Fitting an antibody to a quinol monooxygenase

How does a protein grip a surface that is part grease and part charge? This site on a putative quinol monooxygenase from Pseudooceanicola mixes helices and strands, with nonpolar side chains close to lysines, arginines and acids. Burying the nonpolar groups can pay, but a charge stripped of its water needs a new partner. Our binder is an antibody Fv. Every structure and outcome here is computed, and none has been measured in an experiment.

The target: MSGKAIVVKFSCTAEQIEEFVKTAIGHAAKVRTEEGCLRCDVLRPDDDPNSVYLYELFKSPEALKEHAAMPYMKDFGAAIQKMVESRHRVDVTLQN

The starting design: VH: QVQLVQSGAEVKKPGSSVKVSCKASGYTFTGHHTNWVRQAPGQGLEWMGRVIPYNGYTDYAEKFKKRVTITADKSTSTAYMELSSLRSEDTAVYYCARGSVTHNAFEYWGQGTLVTVSS VL: EIVLTQSPDFQSVTPKEKVTITCSANSAVFFVYWYQQKPDQSPKLWVHGRKKLASGVPSRFSGSGSGTDFTLTINSLEAEDAATYYCHHYAGDHHTFGGGTKVEIK

The predicted pose of the binder on its target:
């Protein structure tokens, strides 16, 4: 039984990256309370200061769908919508 | 060179099914979602669903969920869209499409497959 | 579910004049993508991210907007810009397109 994960890159302006990081950390704490969430990490590339990666790992594809329906997902989207210049989601399967 | 090459036009009767193919080349097929979008004559674009070829996972638009099946064959790098219980309003051009390595917009499109549903 | 409403459905514009196409979402989104489609052709990606032009897209095009209201602007219309333009949104596991805006040369 392999976990189901997403990796999401957000690119922000220099003016808003620190507010974005703070907002993402608060959001990740909420995600980690979900029964189906195995991890939710906020990551900053060492050589790209205006980007953030979210690594989110769930027990199953069903758990990921349940996560997408959580009320605070709308709150997060609203909070960050003006901070984000681009976004790329990659759906991944854990191999170990 | 990324290419998506679709099967040829089809004429179908109401109540039957159609299966359109989309053969991928120039990229690692299992590393990207394959999406299906249709366009009725003179009308707009309508997303139908997608498959993740790596594991066969699918997501369907609610409108099509009961009639569409999207599959992938990893050995031939080919995605398929099957639409059942065809009606005249299913007459459309059906496209397959793929995102980029850096964003989720549809950067690559197949040439389209006209499916005509008539008595 | 997100619904995208484009306006106008159609506009006929004098060459060299400004074209503004709007895309309104029924709730707040990050941004929308834009596509250009000419008759009998597949759609082409035109704008991605908030305002990043796809490769080969002329600088007279720009994307903008936030919240629920987004625009694609052609600051000086050229003949080759006559086409239908679609906005597109991706969230979660679903994609949505606007209804399209056809632009013609007057």
């Amino acid at each position: 039984m392999s976990g189901k994960a997403i990796v999401v890159k957000f690119s922000c302006t220099a003016e808003q990256i620190e507010e974005f990081v703070k907002t993402a950390i608060g959001h990740a704490a909420k995600v980690r309370t979900e029964e189906g969430c195995l991890r939710c990490d906020v990551l900053r590339p060492d050589d790209d200061p205006n980007s953030v990666y979210l690594y989110e790992l769930f027990k199953s594809p069903e758990a990921l769908k349940e996560h997408a329906a959580m009320p605070y997902m709308k709150d997060f989207g609203a909070a960050i919508q003006k901070m984000v210049e681009s976004r790329h989601r990659v759906d991944v399967t854990l191999q170990n | 060179q990324v290419q998506l090459v679709q099967s040829g036009a089809e004429v179908k009767k109401p109540g039957s099914s159609v299966k359109v193919s989309c053969k991928a080349s120039g990229y690692t097929f299992t590393g990207h979602h394959t999406n299906w979008v249709r366009q009725a004559p003179g009308q707009g674009l309508e997303w139908m669903g997608r498959v993740i070829p790596y594991n066969g996972y699918t997501d369907y638009a609610e409108k099509f969920k009961k009639r569409v099946t999207i599959t992938a064959d990893k050995s031939t790098s080919t995605a398929y869209m099957e639409l059942s219980s065809l009606r005249s309003e299913d007459t459309a051009v059906y496209y397959c499409a793929r995102g980029s390595v850096t964003h989720n917009a549809f950067e690559y499109w197949g040439q389209g497959t006209l499916v005509t549903v008539s008595s | 579910e997100i619904v995208l409403t484009q306006s106008p459905d159609f506009q006929s514009v004098t060459p060299k004049e400004k074209v503004t196409i709007t895309c309104s979402a029924n709730s707040a989104v990050f941004f929308v993508y834009w596509y250009q489609q000419k008759p009998d052709q597949s759609p082409k990606l035109w704008v991605h991210g908030r305002k990043k032009l796809a490769s080969g897209v002329p600088s007279r095009f720009s994307g903008s907007g936030s919240g629920t209201d987004f625009t694609l602007t052609i600051n000086s219309l050229e003949a080759e810009d006559a086409a239908t333009y679609y906005c597109h949104h991706y969230a979660g596991d679903h994609h949505t397109f606007g209804g399209g805006t056809k632009v013609e040369i007057k």

H: and L: mark the binder's heavy and light chains, and residues without a prefix belong to the target. Numbering runs sequentially along each chain, not by an antibody convention. Each candidate is built from the current lead and compared with it, beginning with the starting design.

Does H:T102I gain or lose affinity for the target? It is predicted to lose a great deal. H:Thr102, in CDR-H3, only grazes the target's His88, and with isoleucine there the complex has no reliable placement. So slight a contact does not explain the loss, though the loop may need a small or polar residue to hold its shape.

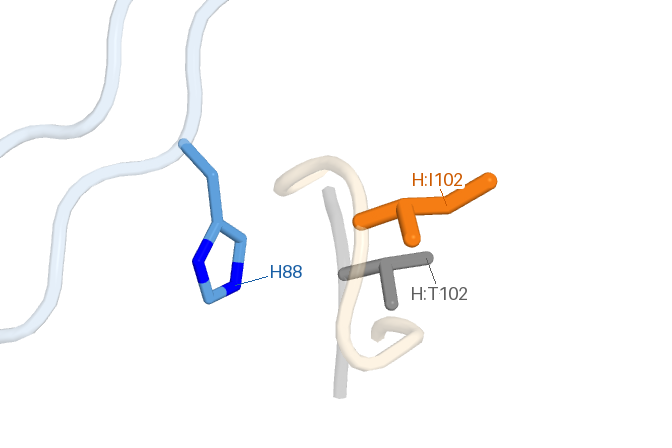
H:T102I beside the target's His88, with the old side chain gray, the new one orange and target residues blue. Here and below, any dashes link polar atoms that lie close in one sampled model; the discussion ignores those that don't recur across predictions.

Is the pair L:F30I and L:F31W favourable for binding? The prediction is strongly unfavourable. In CDR-L1, L:Phe30 nestles among Phe10, Gly77, Ile80, Gln81, Val84 and Arg87, while L:Phe31 rests on Ser86 and Arg87. The candidate finds no dependable binding position. Branched isoleucine or bulky tryptophan may fit poorly, but we cannot tell which matters.

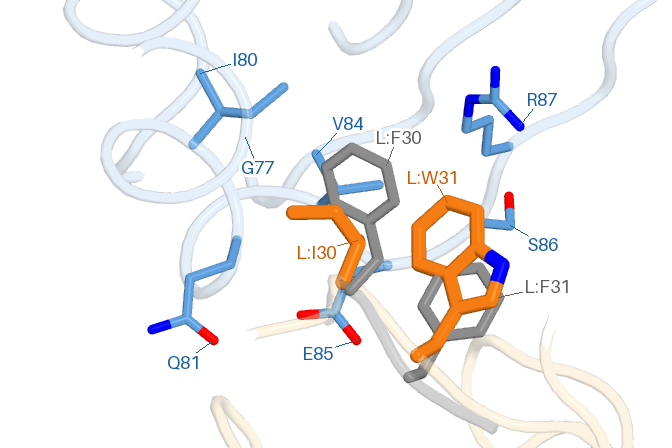
L:F30I and L:F31W, laid onto the lead's pose, near the target's Ile80, Gln81, Val84, Ser86 and Arg87.

How would L:D93G change the interaction? It is expected to weaken it greatly. L:Asp93, in CDR-L3, forms a salt bridge with Lys65 on a target helix, and the glycine version cannot be placed with confidence. Glycine removes the charge and frees the backbone, and either could be the cost.

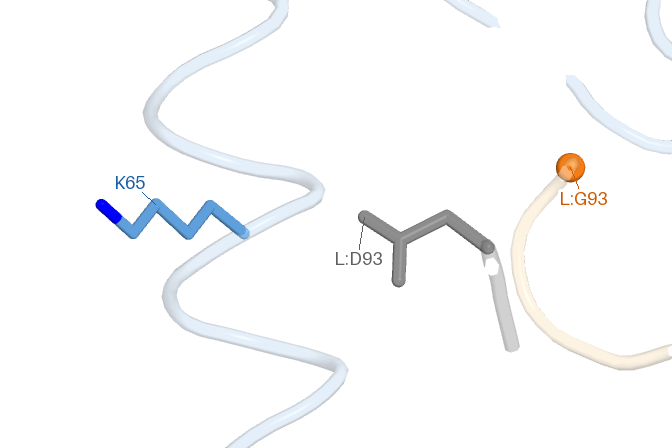
L:D93G with the target's Lys65.

What about H:H103I: more affinity, or less? Far less, by prediction. H:His103 merely brushes Arg87 and His88, yet its replacement leaves the docking uncertain. Again the contacts say little. Perhaps this stretch of CDR-H3, facing a polar strand, is a poor home for a branched, greasy side chain.

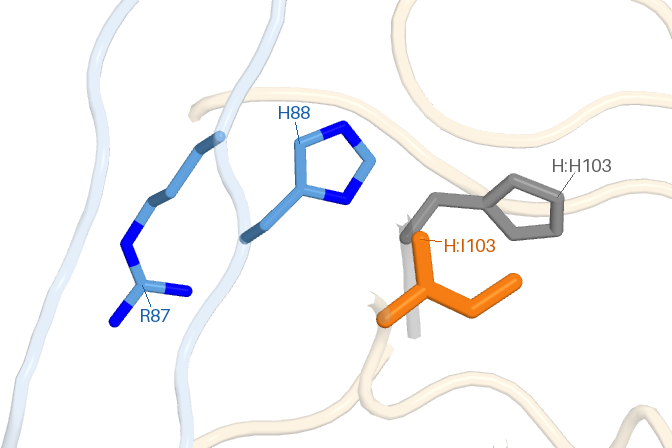
H:H103I near the target's Arg87 and His88.

Are H:N55L and H:V101S together favourable or unfavourable? Neither; the computed effect looks neutral. In CDR-H2, H:Asn55 hydrogen-bonds to Thr93, which leucine hardly reaches. In CDR-H3, serine keeps the bond that H:Val101 makes to His88, since that bond uses the backbone. The Thr93 bond seems dispensable, unless the swaps offset each other. The starting design stays the lead.

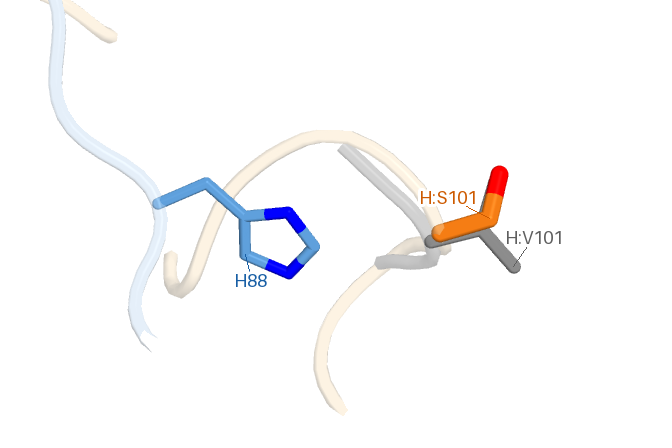
H:V101S with the target's His88.

How would H:Y57F, H:V101I and L:G92P together alter the interaction? They are predicted to weaken it severely. In the lead, H:Tyr57 of CDR-H2 leans on Pro61, and the backbones of H:Val101 and CDR-L3's L:Gly92 bond to His88 and Arg89 respectively. The candidate yields no trustworthy arrangement. Proline is a suspect, since it stiffens a loop and lacks an amide hydrogen, but no swap is isolated.

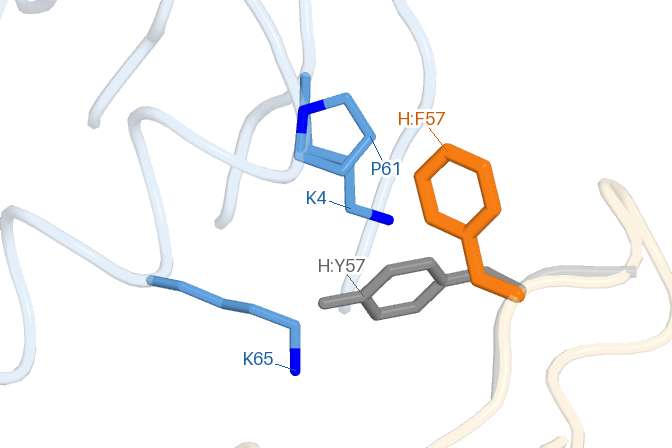
H:Y57F, laid onto the lead's pose, with the target's Lys4, Pro61 and Lys65.

Does the combination of H:N104D, L:F30M and L:A91F gain or lose affinity? It gains predicted affinity and becomes the current lead. In CDR-H3, H:Asp104 keeps asparagine's packing on His88 and its bond to the Arg89 backbone, while adding a salt bridge to Arg87 and a hydrogen bond to His88. L:Met30 gives up Phe10 and Gly77 but holds Ile80, Gln81, Val84 and Arg87. In CDR-L3, where alanine made no lasting contact, L:Phe91 reaches Met73 and Arg87.

Elsewhere, the H:Thr58 backbone bonds to Lys65 and L:Ala28 meets Ala78, while H:Tyr54 loses its bond to Gln95. An acid beside arginine and a ring against nonpolar surface both make chemical sense, but the credit belongs to the set.

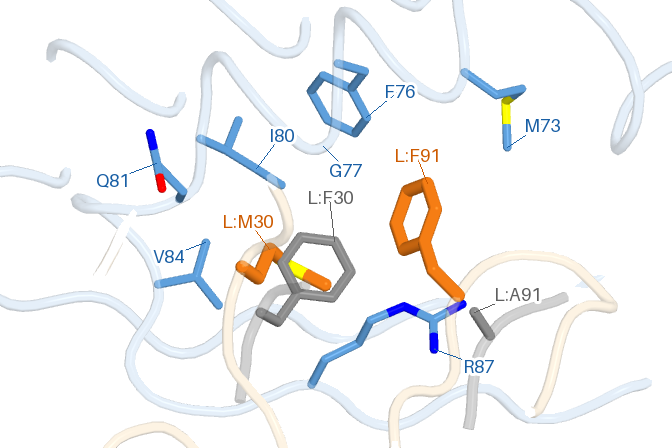
L:F30M and L:A91F among the target's Met73, Phe76, Gly77, Ile80, Gln81, Val84 and Arg87.

Is H:I52Q favourable or unfavourable? Favourable, as modelled, and it joins the lead. H:Ile52, in CDR-H2, lies against Asp91 with nothing to offer its charge. Glutamine keeps that packing and hydrogen-bonds to both Asp91 and Lys4. Its amide can donate to an acid and accept from an amine, which probably explains the gain.

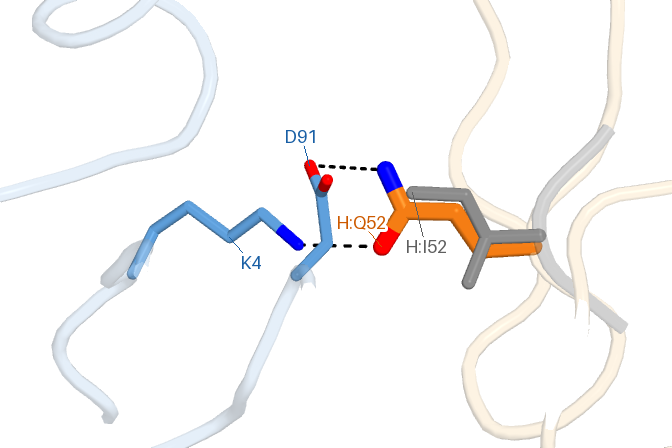
H:I52Q with the target's Lys4 and Asp91.

What would H:Y57D, H:V101D and L:M30F do to the interaction? They are expected to weaken it. H:Asp57 trades tyrosine's packing on Lys4 and Pro61 for a salt bridge to Lys4, and H:Gln52 loses its hold on Lys4 and Asp91. H:Asp101 retains the backbone bond to His88, while L:Phe30 misses Val84, which methionine touched. The new acid at H:57 may draw Lys4 away from the glutamine, though the swaps cannot be separated. A new salt bridge is no guarantee of progress.

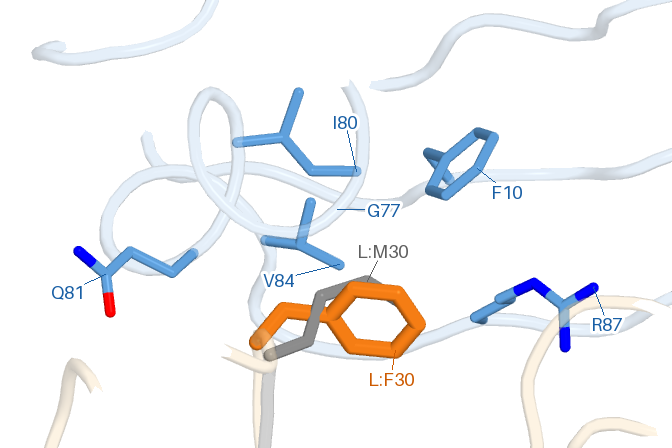
L:M30F among the target's Phe10, Gly77, Ile80, Gln81, Val84 and Arg87.

Do L:S27P and L:R50S raise or lower affinity? They lower the predicted affinity sharply. L:Ser27, in CDR-L1, touches Lys74. L:Arg50, in CDR-L2, bonds to the backbones of Gln81 and Val84, and holds Glu85 by both a salt bridge and a backbone-to-backbone bond. The candidate has no convincing bound position. Serine lacks the reach and charge to replace arginine, although proline may also distort its own loop.

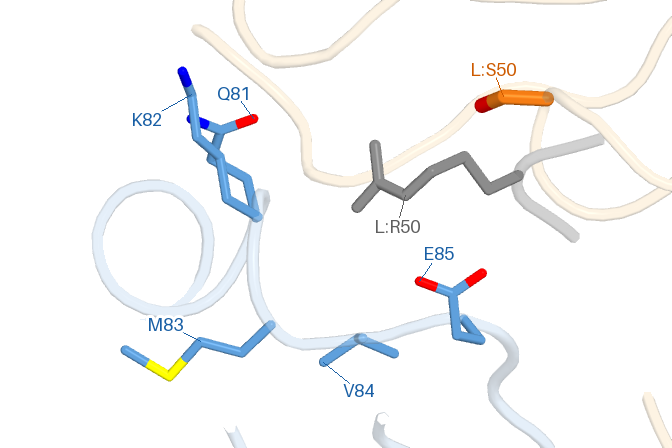
L:R50S, laid onto the lead's pose, beside the target's Gln81 through Glu85.

Is it favourable to pair H:V101D with L:G92D? The prediction is favourable, and both swaps are carried forward. H:Asp101 preserves the backbone bond to His88. L:Asp92 gives up glycine's backbone bond to Arg89 and rests against Ala68. Nearby, the L:Val29 backbone gains a bond to Gln81 and L:Phe91 meets Gly77, while L:Met30 leaves Gln81. Neither acid forms a salt bridge, so the benefit may come from resettled loops or from longer-range attraction to this basic surface.

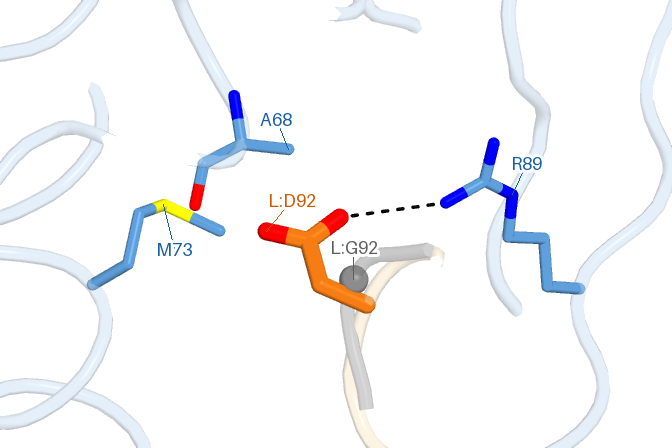
L:G92D near the target's Ala68, Met73 and Arg89.

How would L:D92Y affect the interaction? It would weaken it, according to the prediction. Tyrosine keeps Ala68, adds Met73 and restores the backbone bond to Arg89. L:Met30 also regains Gln81, and L:Ser66 touches Lys82. However, L:Val29 loses its bond to Gln81 and L:Phe91 comes off Arg87. The extra contacts apparently do not repay the lost charge or the disturbed neighbours.

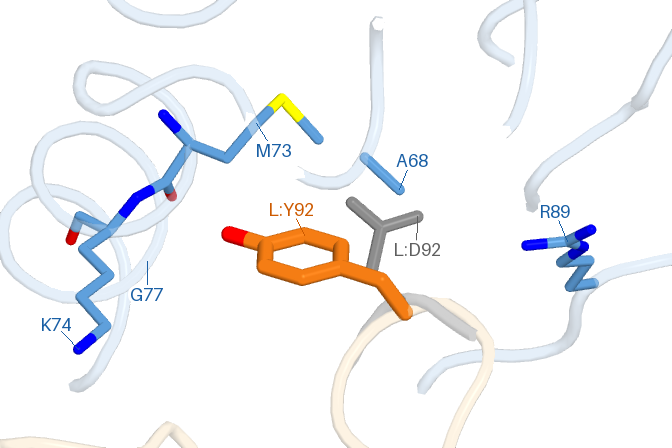
L:D92Y near the target's Ala68, Met73, Lys74, Gly77 and Arg89.

Does a candidate with L:A28L, L:M30A and L:F91E gain or lose affinity? The computed loss is large. Leucine still touches Ala78, but L:Ala30 reaches only Gln81, abandoning Ile80, Val84 and Arg87. In the current lead, L:Phe91 lies against Phe76, Gly77, Ile80 and Arg87, and its backbone bonds to Arg87; glutamate holds none of these steadily. The L:Val29 bond to Gln81 goes too. Together, the swaps likely strip the cover from the target's nonpolar patch.

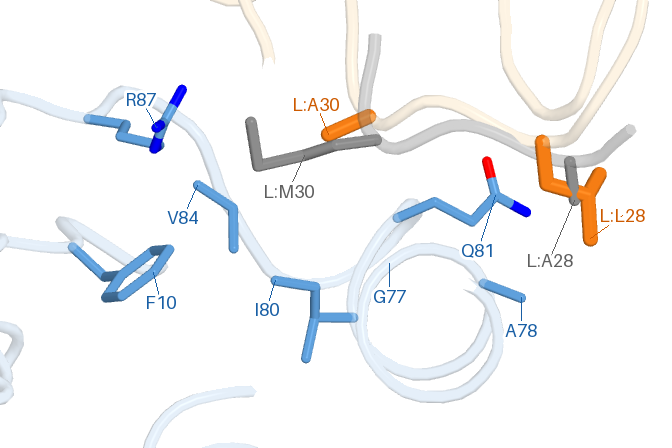
L:M30A and L:A28L near the target's Gly77, Ala78, Ile80, Gln81, Val84 and Arg87.

Is H:R50I favourable or unfavourable for binding? It is modelled as unfavourable. H:Arg50, in CDR-H2, sits near the target's Arg89, so we might expect removing a like charge to help. But isoleucine makes no stable contact, and the L:Val29 bond to Gln81 disappears. The local contacts do not explain this; the arginine may support the shape of the binder's loops.

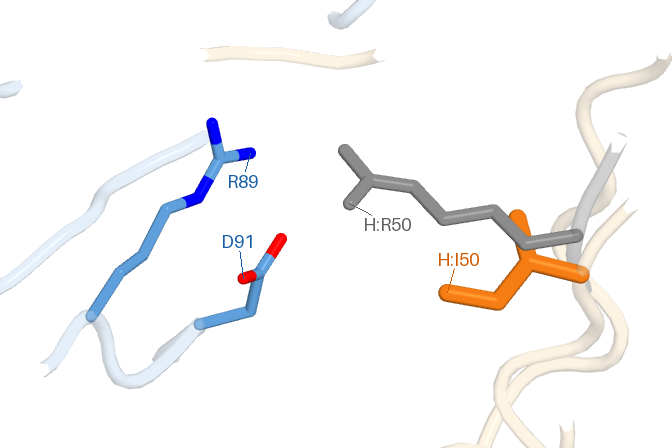
H:R50I with the target's Arg89 and Asp91.

How would H:Y54D change the interaction? By prediction, it likely wouldn't. H:Tyr54, in CDR-H2, now only skims Gln95, and aspartate finds no regular partner. The H:Ser100 backbone gains a bond to His88, while H:Asp104 loses its own and L:Arg50 loses its salt bridge to Glu85. Position H:54 appears peripheral, and the lead is unchanged.

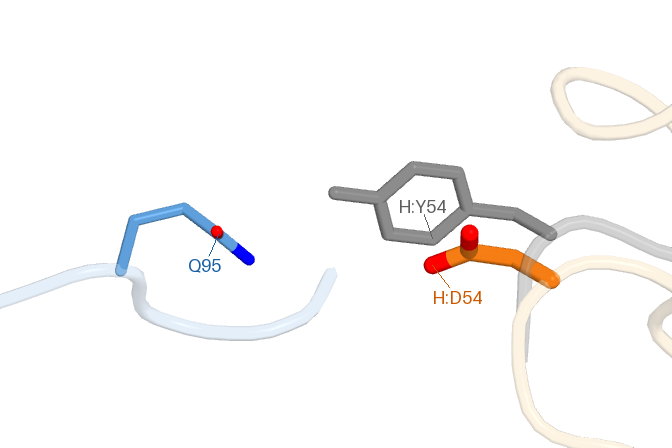
H:Y54D with the target's Gln95.

Does L:D92G gain or lose affinity? It is predicted to lose it. Glycine gives up Ala68 and recovers the backbone bond to Arg89, and L:Ser66 touches Lys82. Since H:Asp101 remains, this isolates L:Asp92 as a contributor. Glycine and tyrosine both make the Arg89 bond and both fare worse, which suggests that aspartate's charge, or the loop shape it encourages, is worth more.

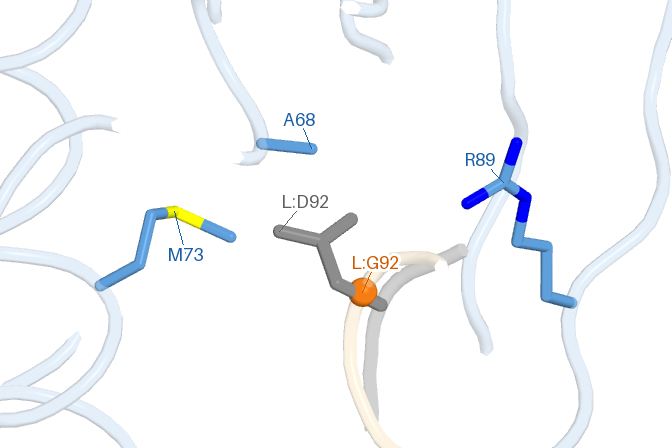
L:D92G near the target's Ala68, Met73 and Arg89.

The best design overall carries H:I52Q, H:V101D, H:N104D, L:F30M, L:A91F and L:G92D. It is predicted to bind far better than the starting design, with moderate confidence in the modelled interface.

Its sequence: VH: QVQLVQSGAEVKKPGSSVKVSCKASGYTFTGHHTNWVRQAPGQGLEWMGRVQPYNGYTDYAEKFKKRVTITADKSTSTAYMELSSLRSEDTAVYYCARGSDTHDAFEYWGQGTLVTVSS VL: EIVLTQSPDFQSVTPKEKVTITCSANSAVMFVYWYQQKPDQSPKLWVHGRKKLASGVPSRFSGSGSGTDFTLTINSLEAEDAATYYCHHYFDDHHTFGGGTKVEIK

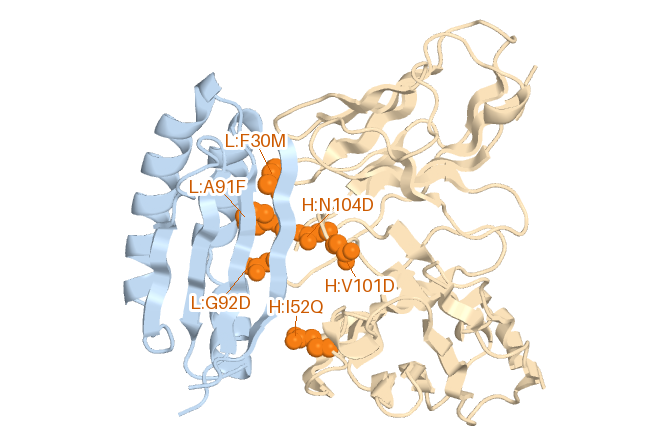
The whole final complex, with the target pale blue, the binder pale orange and side chains that differ from the start as orange spheres.

So what does this target want? The predictions favour substantial nonpolar side chains, L:Met30 and L:Phe91, over the patch around Phe76, Ile80 and Val84. They favour polar partners along the strands: H:Asp104 at Arg87 and His88, L:Arg50 at Glu85, and H:Gln52 bridging Lys4 and Asp91. Support is most direct for H:Gln52 and for aspartate at L:92, since the others changed only in groups. H:Asp59 pairs with Lys65, and H:Tyr57 covers Lys4 and Pro61. Position H:101 binds through its backbone and seems to accept valine, serine or aspartate, while H:54 and H:55 appear forgiving.

The predictions argue against isoleucine at H:50, H:102 or H:103, glycine or tyrosine at L:92, and thinning the nonpolar cover. They also favour keeping L:Asp93, even though its salt bridge is not among the final contacts. Both candidates that introduce proline fare poorly, though never with that swap alone. Above all, judge a swap by what happens to its neighbours as well as by the bond it adds.